Client: The target is a glycosyltransferase subfamily 4-like N-terminal domain-containing protein from Bacteroidales.

Target sequence: MKKILFSDNSLRDLINFRGDIIDSYAQDGFEVILVAPKTCDYIPKRSNIRYIPIEMTRSGMNPFSELKYLKTLYGIYRNERPDYIFHYTIKPNIYGTIAARLCHIPSTAMIAGLGYVFNNNGLGSRIARSLYRFAMRFPQHILVLNSYNKEVILKERIATSGQVILLPGGEGINLVHFNN

Starting minibinder: DNELNNYFFFVLAELVEEGVDDLEDAIRILEDRGLLTEDDDDHLTFRVDGESVTLTRRQVRAMFDFIRAFMDDDADEDDVHDKFDALLDAFDQ

Predicted structure:
């Protein structure tokens, strides 16, 4: 049985916005693993969907919170050995991709929104852009929801054109399918 | 917040991508750019836009060694994992 893992910054968002692709893989007989902070009480009831809660601790007084998150994802990916991983939102896209690379597991990053990363010229946004440029060299594919976001990530050298897949109908289109 | 440590990691990664293969050369380059100072034999301070973070030389070496192994497509898998563990250890102290 092939195993697919979905990593996001919120279980609620994973269910609400990624539910169609999750259900498609589960209906096709994949084991599906959801990795996210527990932000809602609903957990999918299918026997081939599992949920692994994680902490995504933000602490202004703990300089190691990012390494703890990366270490946690690396441990999960190493223990679970999924055949493919989907990452959503900024921190999973960066640190989850690094963890997947460490485990030699192919992955796709979905970049749904870019406003925060590019709306602000403060130090934090510049750091986030730099980390994206570093991490986005490794995903097999990078999904974007509109042509504006595609143009931005190519212009900012976050991605190469060979990686990018445009989903003009948004996340509700179940056209991306792992065949390998 | 860890943002400066993450930025320093990226700055080192850019140097490695440009071909810098020696830590002391990387330090010298960053000092010449005004981004890094050696405070003493064991501590370095990275400064950007009025913000700063102080790192031990052991932490900087662990970052640099990991980045070199991680970015090398031909690197031995066990060596990359050893370097990653050393990086985690350097920041747990």
């Amino acid at each position: 049985m092939k195993k697919i893992l979905f990593s996001d910054n919120s279980l609620r968002d994973l269910i609400n916005f990624r539910g169609d692709i999750i259900d498609s893989y589960a209906q096709d007989g994949f084991e599906v693993i959801l990795v996210a902070p527990k932000t809602c009480d609903y957990i999918p009831k299918r026997s081939n969907i599992r949920y692994i809660p994680i902490e995504m601790t933000r602490s202004g007084m703990n300089p190691f919170s990012e390494l703890k998150y990366l270490k946690t994802l690396y441990g999960i990916y190493r223990n679970e050995r999924p055949d493919y991983i989907f990452h959503y939102t900024i921190k999973p896209n960066i640190y989850g991709t690094i963890a997947a690379r460490l485990c030699h597991i192919p992955s796709t990053a979905m970049i749904a929104g870019l406003g925060y990363v590019f709306n602000n010229n403060g130090l934090g946004s510049r750091i986030a852009r730099s980390l994206y440029r570093f991490a986005m060299r490794f995903p097999q594919h990078i999904l974007v929801l509109n042509s504006y976001n595609k143009e931005v990530i190519l212009k900012e050298r976050i991605a190469t054109s060979g990686q990018v897949i445009l989903l003009p109908g948004g996340e509700g289109i179940n056209l991306v399918h792992f065949n390998n | 917040d860890n943002e400066l440590n993450n930025y320093f990691f990226f700055v080192l990664a850019e140097l490695v991508e440009e071909g810098v293969d020696d830590l002391e050369d990387a330090i010298r380059i960053l000092e010449d750019r005004g981004l890094l100072t050696e405070d003493d034999d064991d501590h370095l301070t990275f400064r950007v836009d009025g913000e700063s973070v102080t790192l031990t030389r052991r932490q900087v070496r662990a970052m640099f060694d990991f980045i070199r192994a991680f970015m090398d497509d031909d690197a031995d898998e066990d060596d990359v994992h050893d370097k990653f563990d050393a990086l985690l250890d350097a920041f747990d102290q």

Consultant: All the structures and binding effects we discuss are computed predictions, not measurements.

Client: What does N2I/H81E do to the starting binder?

Consultant: Computed binding is about the same. Binder loop residue 2 leaves target P63 and, as isoleucine, meets the hydrophobic I127, A128 and L131. In helix 4, residue 81 trades a hydrogen bond to the target's L102 backbone for one to Y74 and a salt bridge with R78. The starting design remains the incumbent.

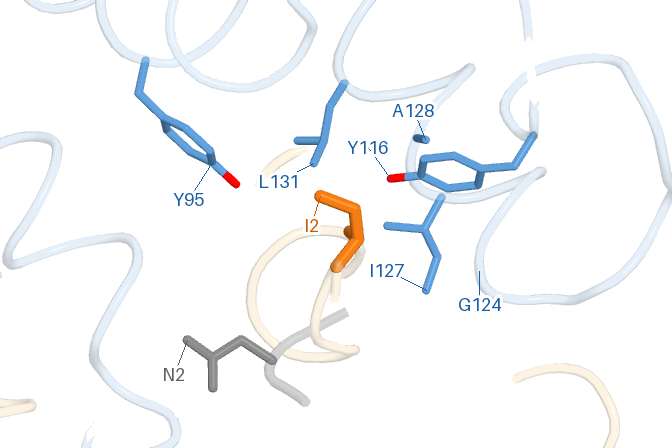
N2I near target I127, A128 and L131, with the old binder overlaid on the new pose, the old side chain gray, the new one orange and target residues blue. The close-ups each come from a single predicted structure, whose polar contacts are dashed; the text goes by what most predictions agree on, which may be fewer bonds.

Client: How about F8Y/R33E?

Consultant: This mutant is expected to be a stronger binder and becomes the incumbent. Binder loop residue 8, previously without a steady contact, rests its ring against target P63. Residue 33, in helix 2, makes no steady contact either way. The pose shifts, bringing binder L4 against target I90 and A128, so the benefit may extend beyond the mutated sites.

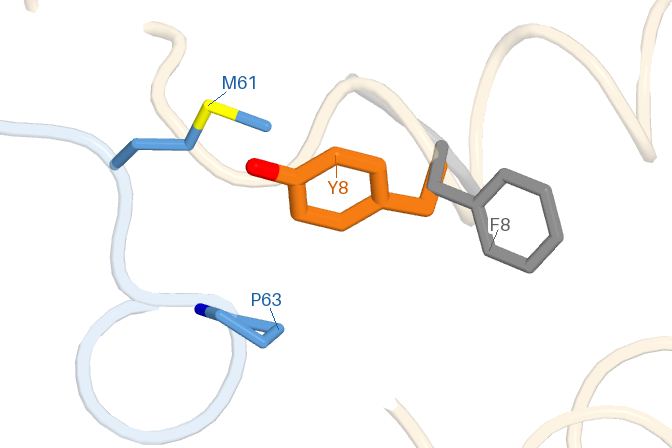
F8Y beside target M61 and P63, with the old binder overlaid on the new pose.

Client: And N5G/E77D?

Consultant: Computed binding goes up, so both mutations carry forward. Binder N5 hydrogen-bonds to target G60 and E66, whereas glycine only grazes the G60–N62 loop. In helix 4, the shorter D77 gives up a salt bridge with target R101 but adds a hydrogen bond to H104. Glycine's flexibility or aspartate's fit could be responsible; the pair doesn't separate them.

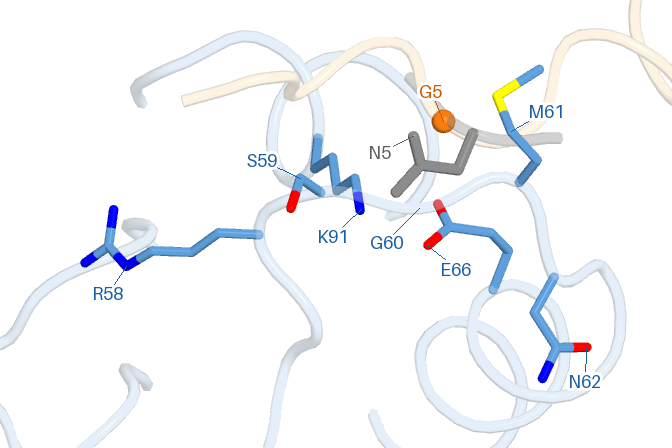
N5G beside target G60, M61, N62 and E66.

Client: What happens with F9L/V48L?

Consultant: We get a new incumbent, expected to be a stronger binder. Binder loop residue 9 switches from target F134 to E66 and L67, while residue 48, in strand 2, stays against target L123. As the pose shifts, binder L4 reaches target Y116, and binder N6 hydrogen-bonds to target G60 and E66. The smaller side chain at 9 may let the loop settle differently, though V48L could contribute.

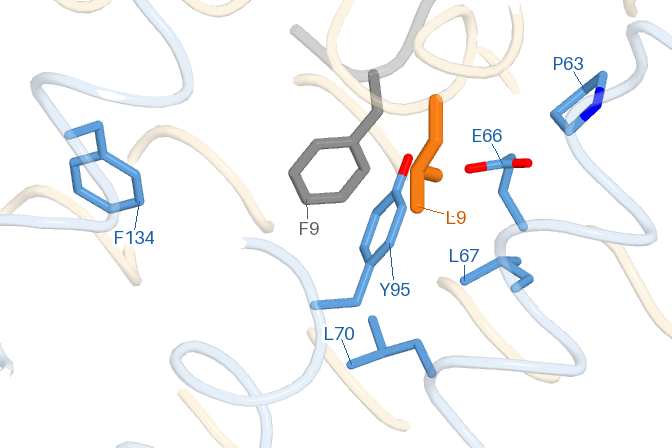
F9L among target P63, E66, L67 and F134.

Client: What about D1S/F10L?

Consultant: Computed binding goes down, and the incumbent stays. Binder F10, in the loop, spans target Y95, I98 and L131, but leucine keeps only L131. Residue 1 goes from brushing the target to no steady contact, and binder N6 loses its bonds to target G60 and E66. The likeliest explanation is that leucine underfills a hydrophobic patch suited to an aromatic ring.

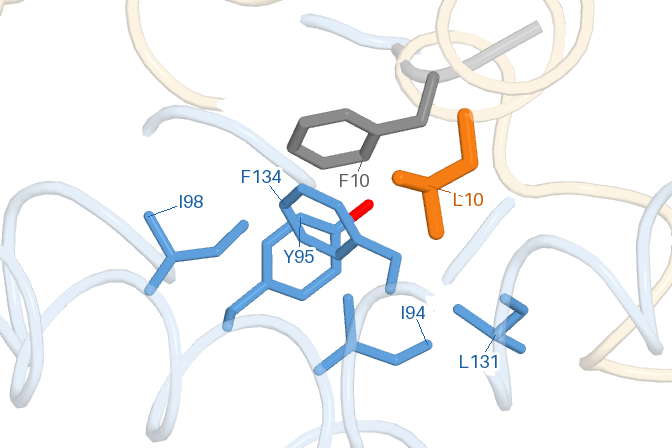
F10L near target Y95, I98 and L131.

Client: How does E33D/D77N fare?

Consultant: It is expected to be a weaker binder, so neither mutation is kept. Shortening binder residue 33 ends its faint contact with target R126. Binder N77 still hydrogen-bonds to target H104, but lacks the negative charge that may suit this basic neighborhood. Binder L4 also leaves target Y116, and the cause remains uncertain.

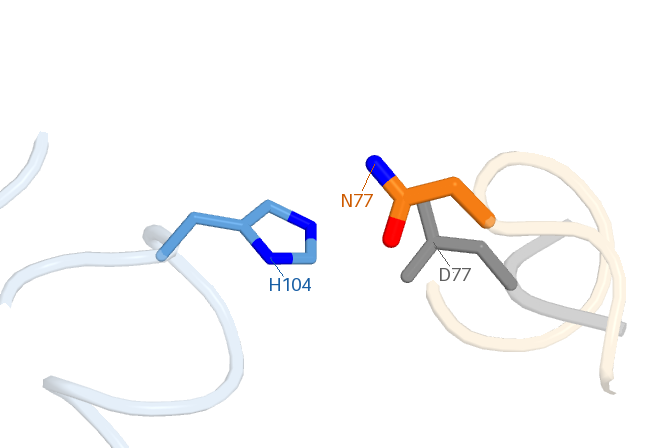
D77N beside target H104.

Client: And F66Y/D73G?

Consultant: Computed binding goes down sharply, and the incumbent stands. Binder F66, in helix 3, lies against target L102, and loop residue D73 forms a salt bridge with target R137. The mutant cannot be placed reliably on the target, so its contacts are unknown. A hydroxyl in hydrophobic surroundings or the missing charge could each be costly.

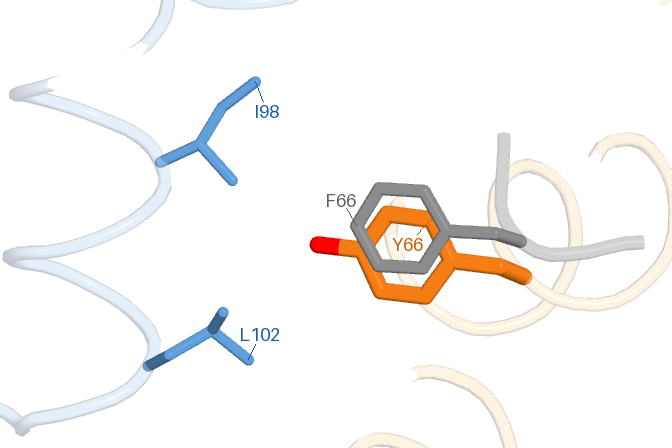
F66Y with target I98 and L102.

Client: What does N6G do by itself?

Consultant: Computed binding is essentially unchanged, and we keep the incumbent. Binder N6 hydrogen-bonds to target G60, E66 and Y95. Glycine loses the G60 bond but uses its backbone to bond with E66 and Y95. That suggests the asparagine side chain is dispensable in this design.

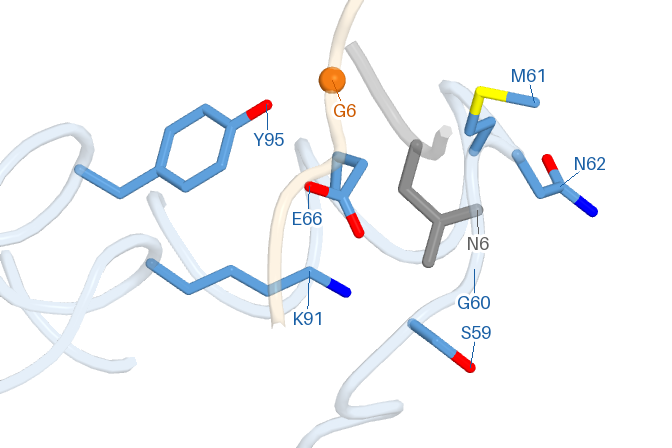
N6G near target G60, E66 and Y95.

Client: And I67T?

Consultant: The mutant is expected to be a stronger binder and takes over as the incumbent. Neither side chain at this helix 3 position steadily touches the target, so the effect is presumably indirect. Binder Y7 gains contact with target Y95, binder A13 with target L131, and binder E17 with target F134. Other contacts disappear, including binder N6's hydrogen bond to target E66.

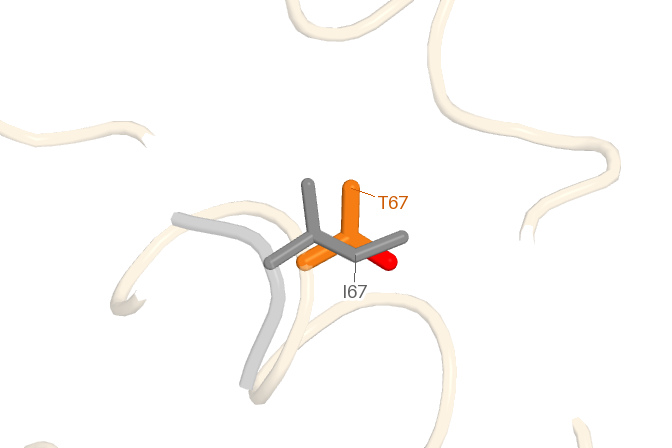
I67T, with no target residue close enough to be drawn.

Client: What about N6G/D77E?

Consultant: Computed binding goes down, leaving the incumbent in place. Binder G6 loses asparagine's contact with target E66 and K91 but forms backbone bonds with G60 and Y95. Binder E77 keeps the bond to target H104 and adds a salt bridge with R101, while binder L4 leaves target V117. Since N6G alone is neutral in the previous incumbent, I suspect D77E, although its own contacts don't explain the drop.

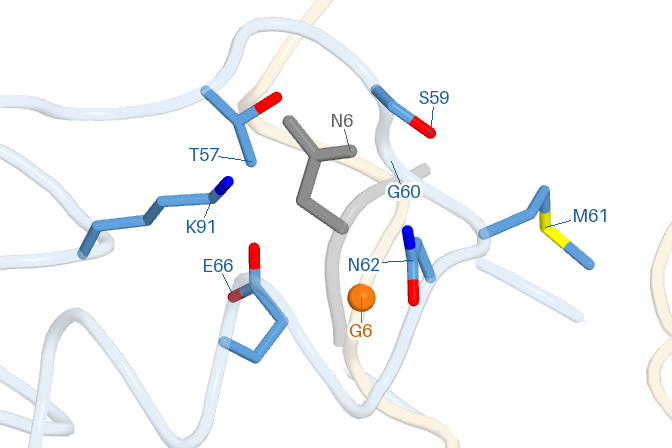
N6G near target G60, E66 and K91.

Client: How does L9I/M71L compare?

Consultant: This one is expected to be a weaker binder, and we set it aside. Binder L9 touches target P63, E66 and L67, whereas isoleucine reaches only L67. Residue 71, in helix 3, stays against target F134, but binder E17 loses its bonds to target S130 and R133. Isoleucine branches closer to the backbone, which may fit poorly here, though M71L could share the blame.

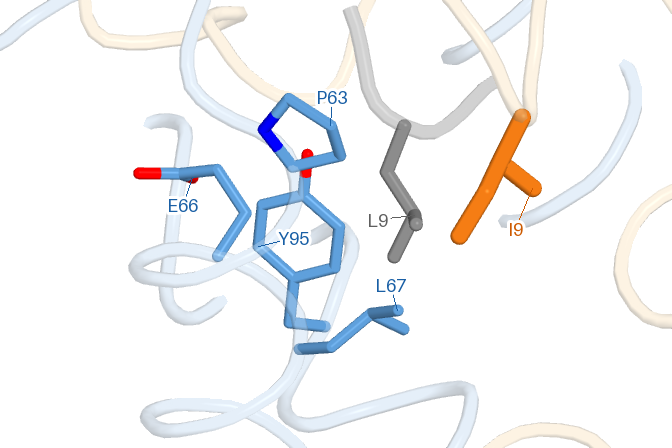
L9I beside target P63, E66 and L67.

Client: And Y8K/F84N?

Consultant: Computed binding goes down a long way, so the incumbent holds. Binder Y8 leans on target M61, and F84, in helix 4, nestles among target L70, Y74 and L102. No trustworthy arrangement of the complex emerges for the mutant. Replacing both rings with charged or polar groups probably removes important hydrophobic contact.

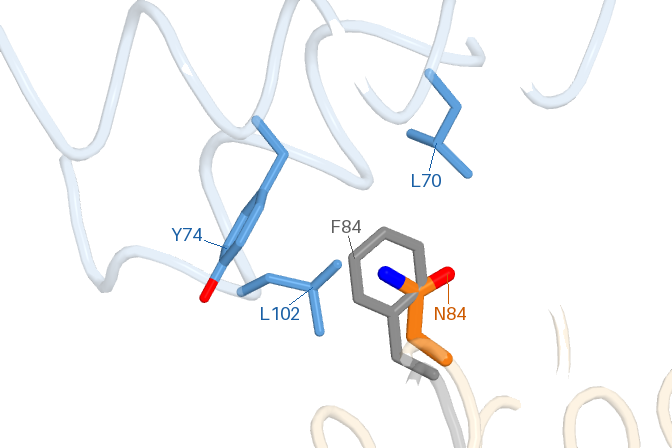
F84N near target L70, Y74 and L102, with the mutant overlaid on the earlier design's pose.

Client: What happens with F10G/L87N?

Consultant: It is expected to be a much weaker binder and is discarded. Binder residue 10 loses its hold on target Y95 and I98 and merely skims I127, S130 and L131. Neighboring binder L9 comes away from target E66 and L67. In helix 4, N87 still touches target L67, but presents a polar amide to a hydrocarbon side chain. As with F10L, losing the ring is a plausible cause, though neither mutant isolates it.

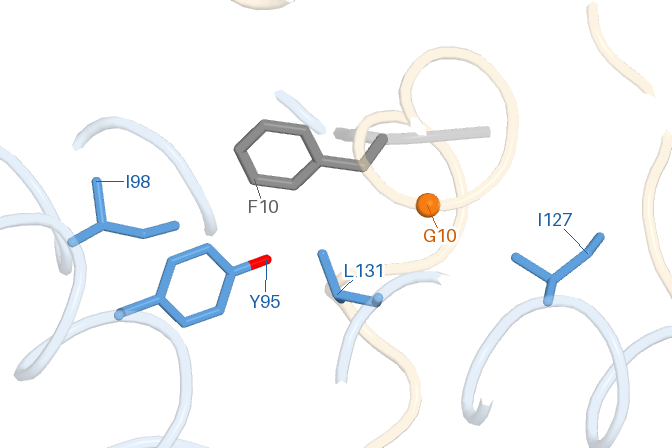
F10G near target Y95, I98, I127 and L131.

Client: How about E17F/L88H?

Consultant: Computed binding goes down steeply, and the incumbent is unchanged. Binder E17, in helix 1, hydrogen-bonds to target S130 and forms a salt bridge with R133. Phenylalanine can do neither and lies against target R137 instead. In helix 4, H88 keeps leucine's contact with target K71 but loses L67. The pose shifts, and binder Y7 leaves target I94 and Y95. Both sites appear to lose well-matched chemistry.

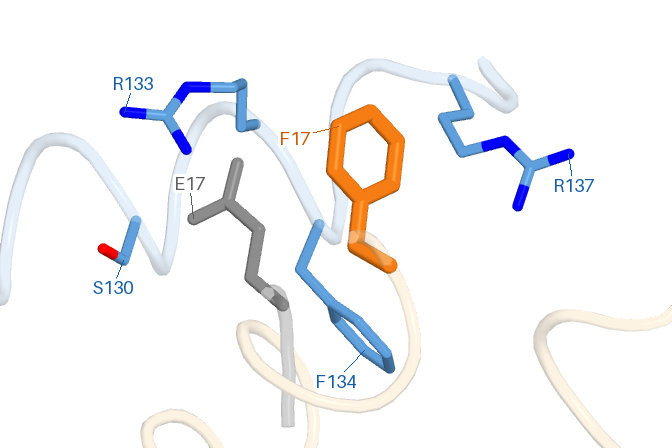
E17F among target S130, R133, F134 and R137.

Client: And L12F/E51S?

Consultant: This mutant is expected to be a stronger binder, making it the incumbent. Binder residue 12, in helix 1, has no steady target contact before or after. In strand 3, serine gives up E51's contact with target M61, and binder F66 leaves target I98. The contacts don't explain the gain.

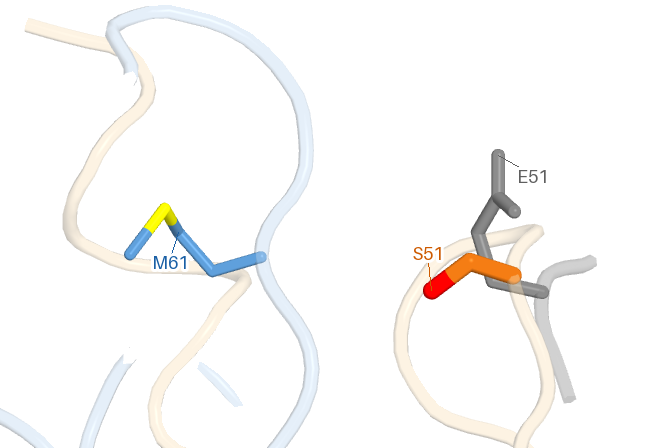
E51S near target M61.

Client: Which design is best overall?

Consultant: The incumbent, carrying N5G/F8Y/F9L/L12F/R33E/V48L/E51S/I67T/E77D. It is expected to be a far stronger binder than the start, and its interface is predicted with confidence.

Final sequence: DNELGNYYLFVFAELVEEGVDDLEDAIRILEDEGLLTEDDDDHLTFRLDGSSVTLTRRQVRAMFDFTRAFMDDDADDDDVHDKFDALLDAFDQ

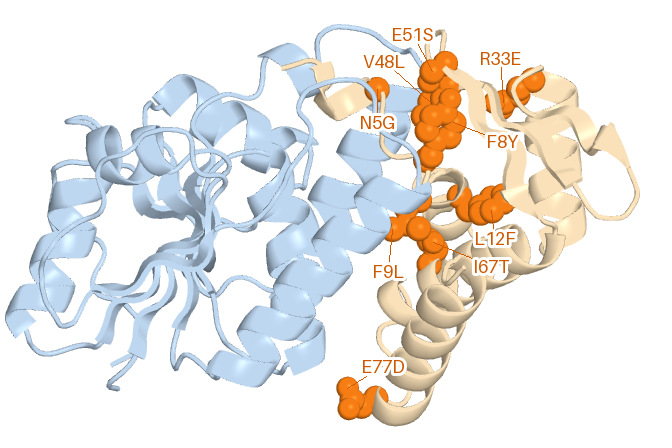
The whole final complex, with the target pale blue, the binder pale orange and side chains that differ from the start as orange spheres.

Client: So what does this target want from a binder?

Consultant: The predictions favor broad hydrophobic coverage of its helices. In the binder's N-terminal loop, that means aromatic Y7 and F10 against the target patch around Y95 and L131, with Y8 and L9 near target P63. Binder F70 covers target I98, F134 and F138, and binder L48 meets target L123 and I127. Along helix 4, binder F84, L87, L88 and F91 cover the target's F64, L67, L70 and Y74.

Around that core, they favor acidic side chains facing basic ones: binder E14 and E33 with target R126, binder E17 with target R133, and binder D73 with target R137. Aspartate looks best at binder 77, beside target H104.

They disfavor shrinking binder F10, putting isoleucine at 9, making 8, 84, 87 or 88 charged or more polar, and removing the acids at 17 or 73. Those warnings come from paired mutations, so individual blame is uncertain. Finally, as I67T shows, a residue with no steady target contact can still raise computed binding.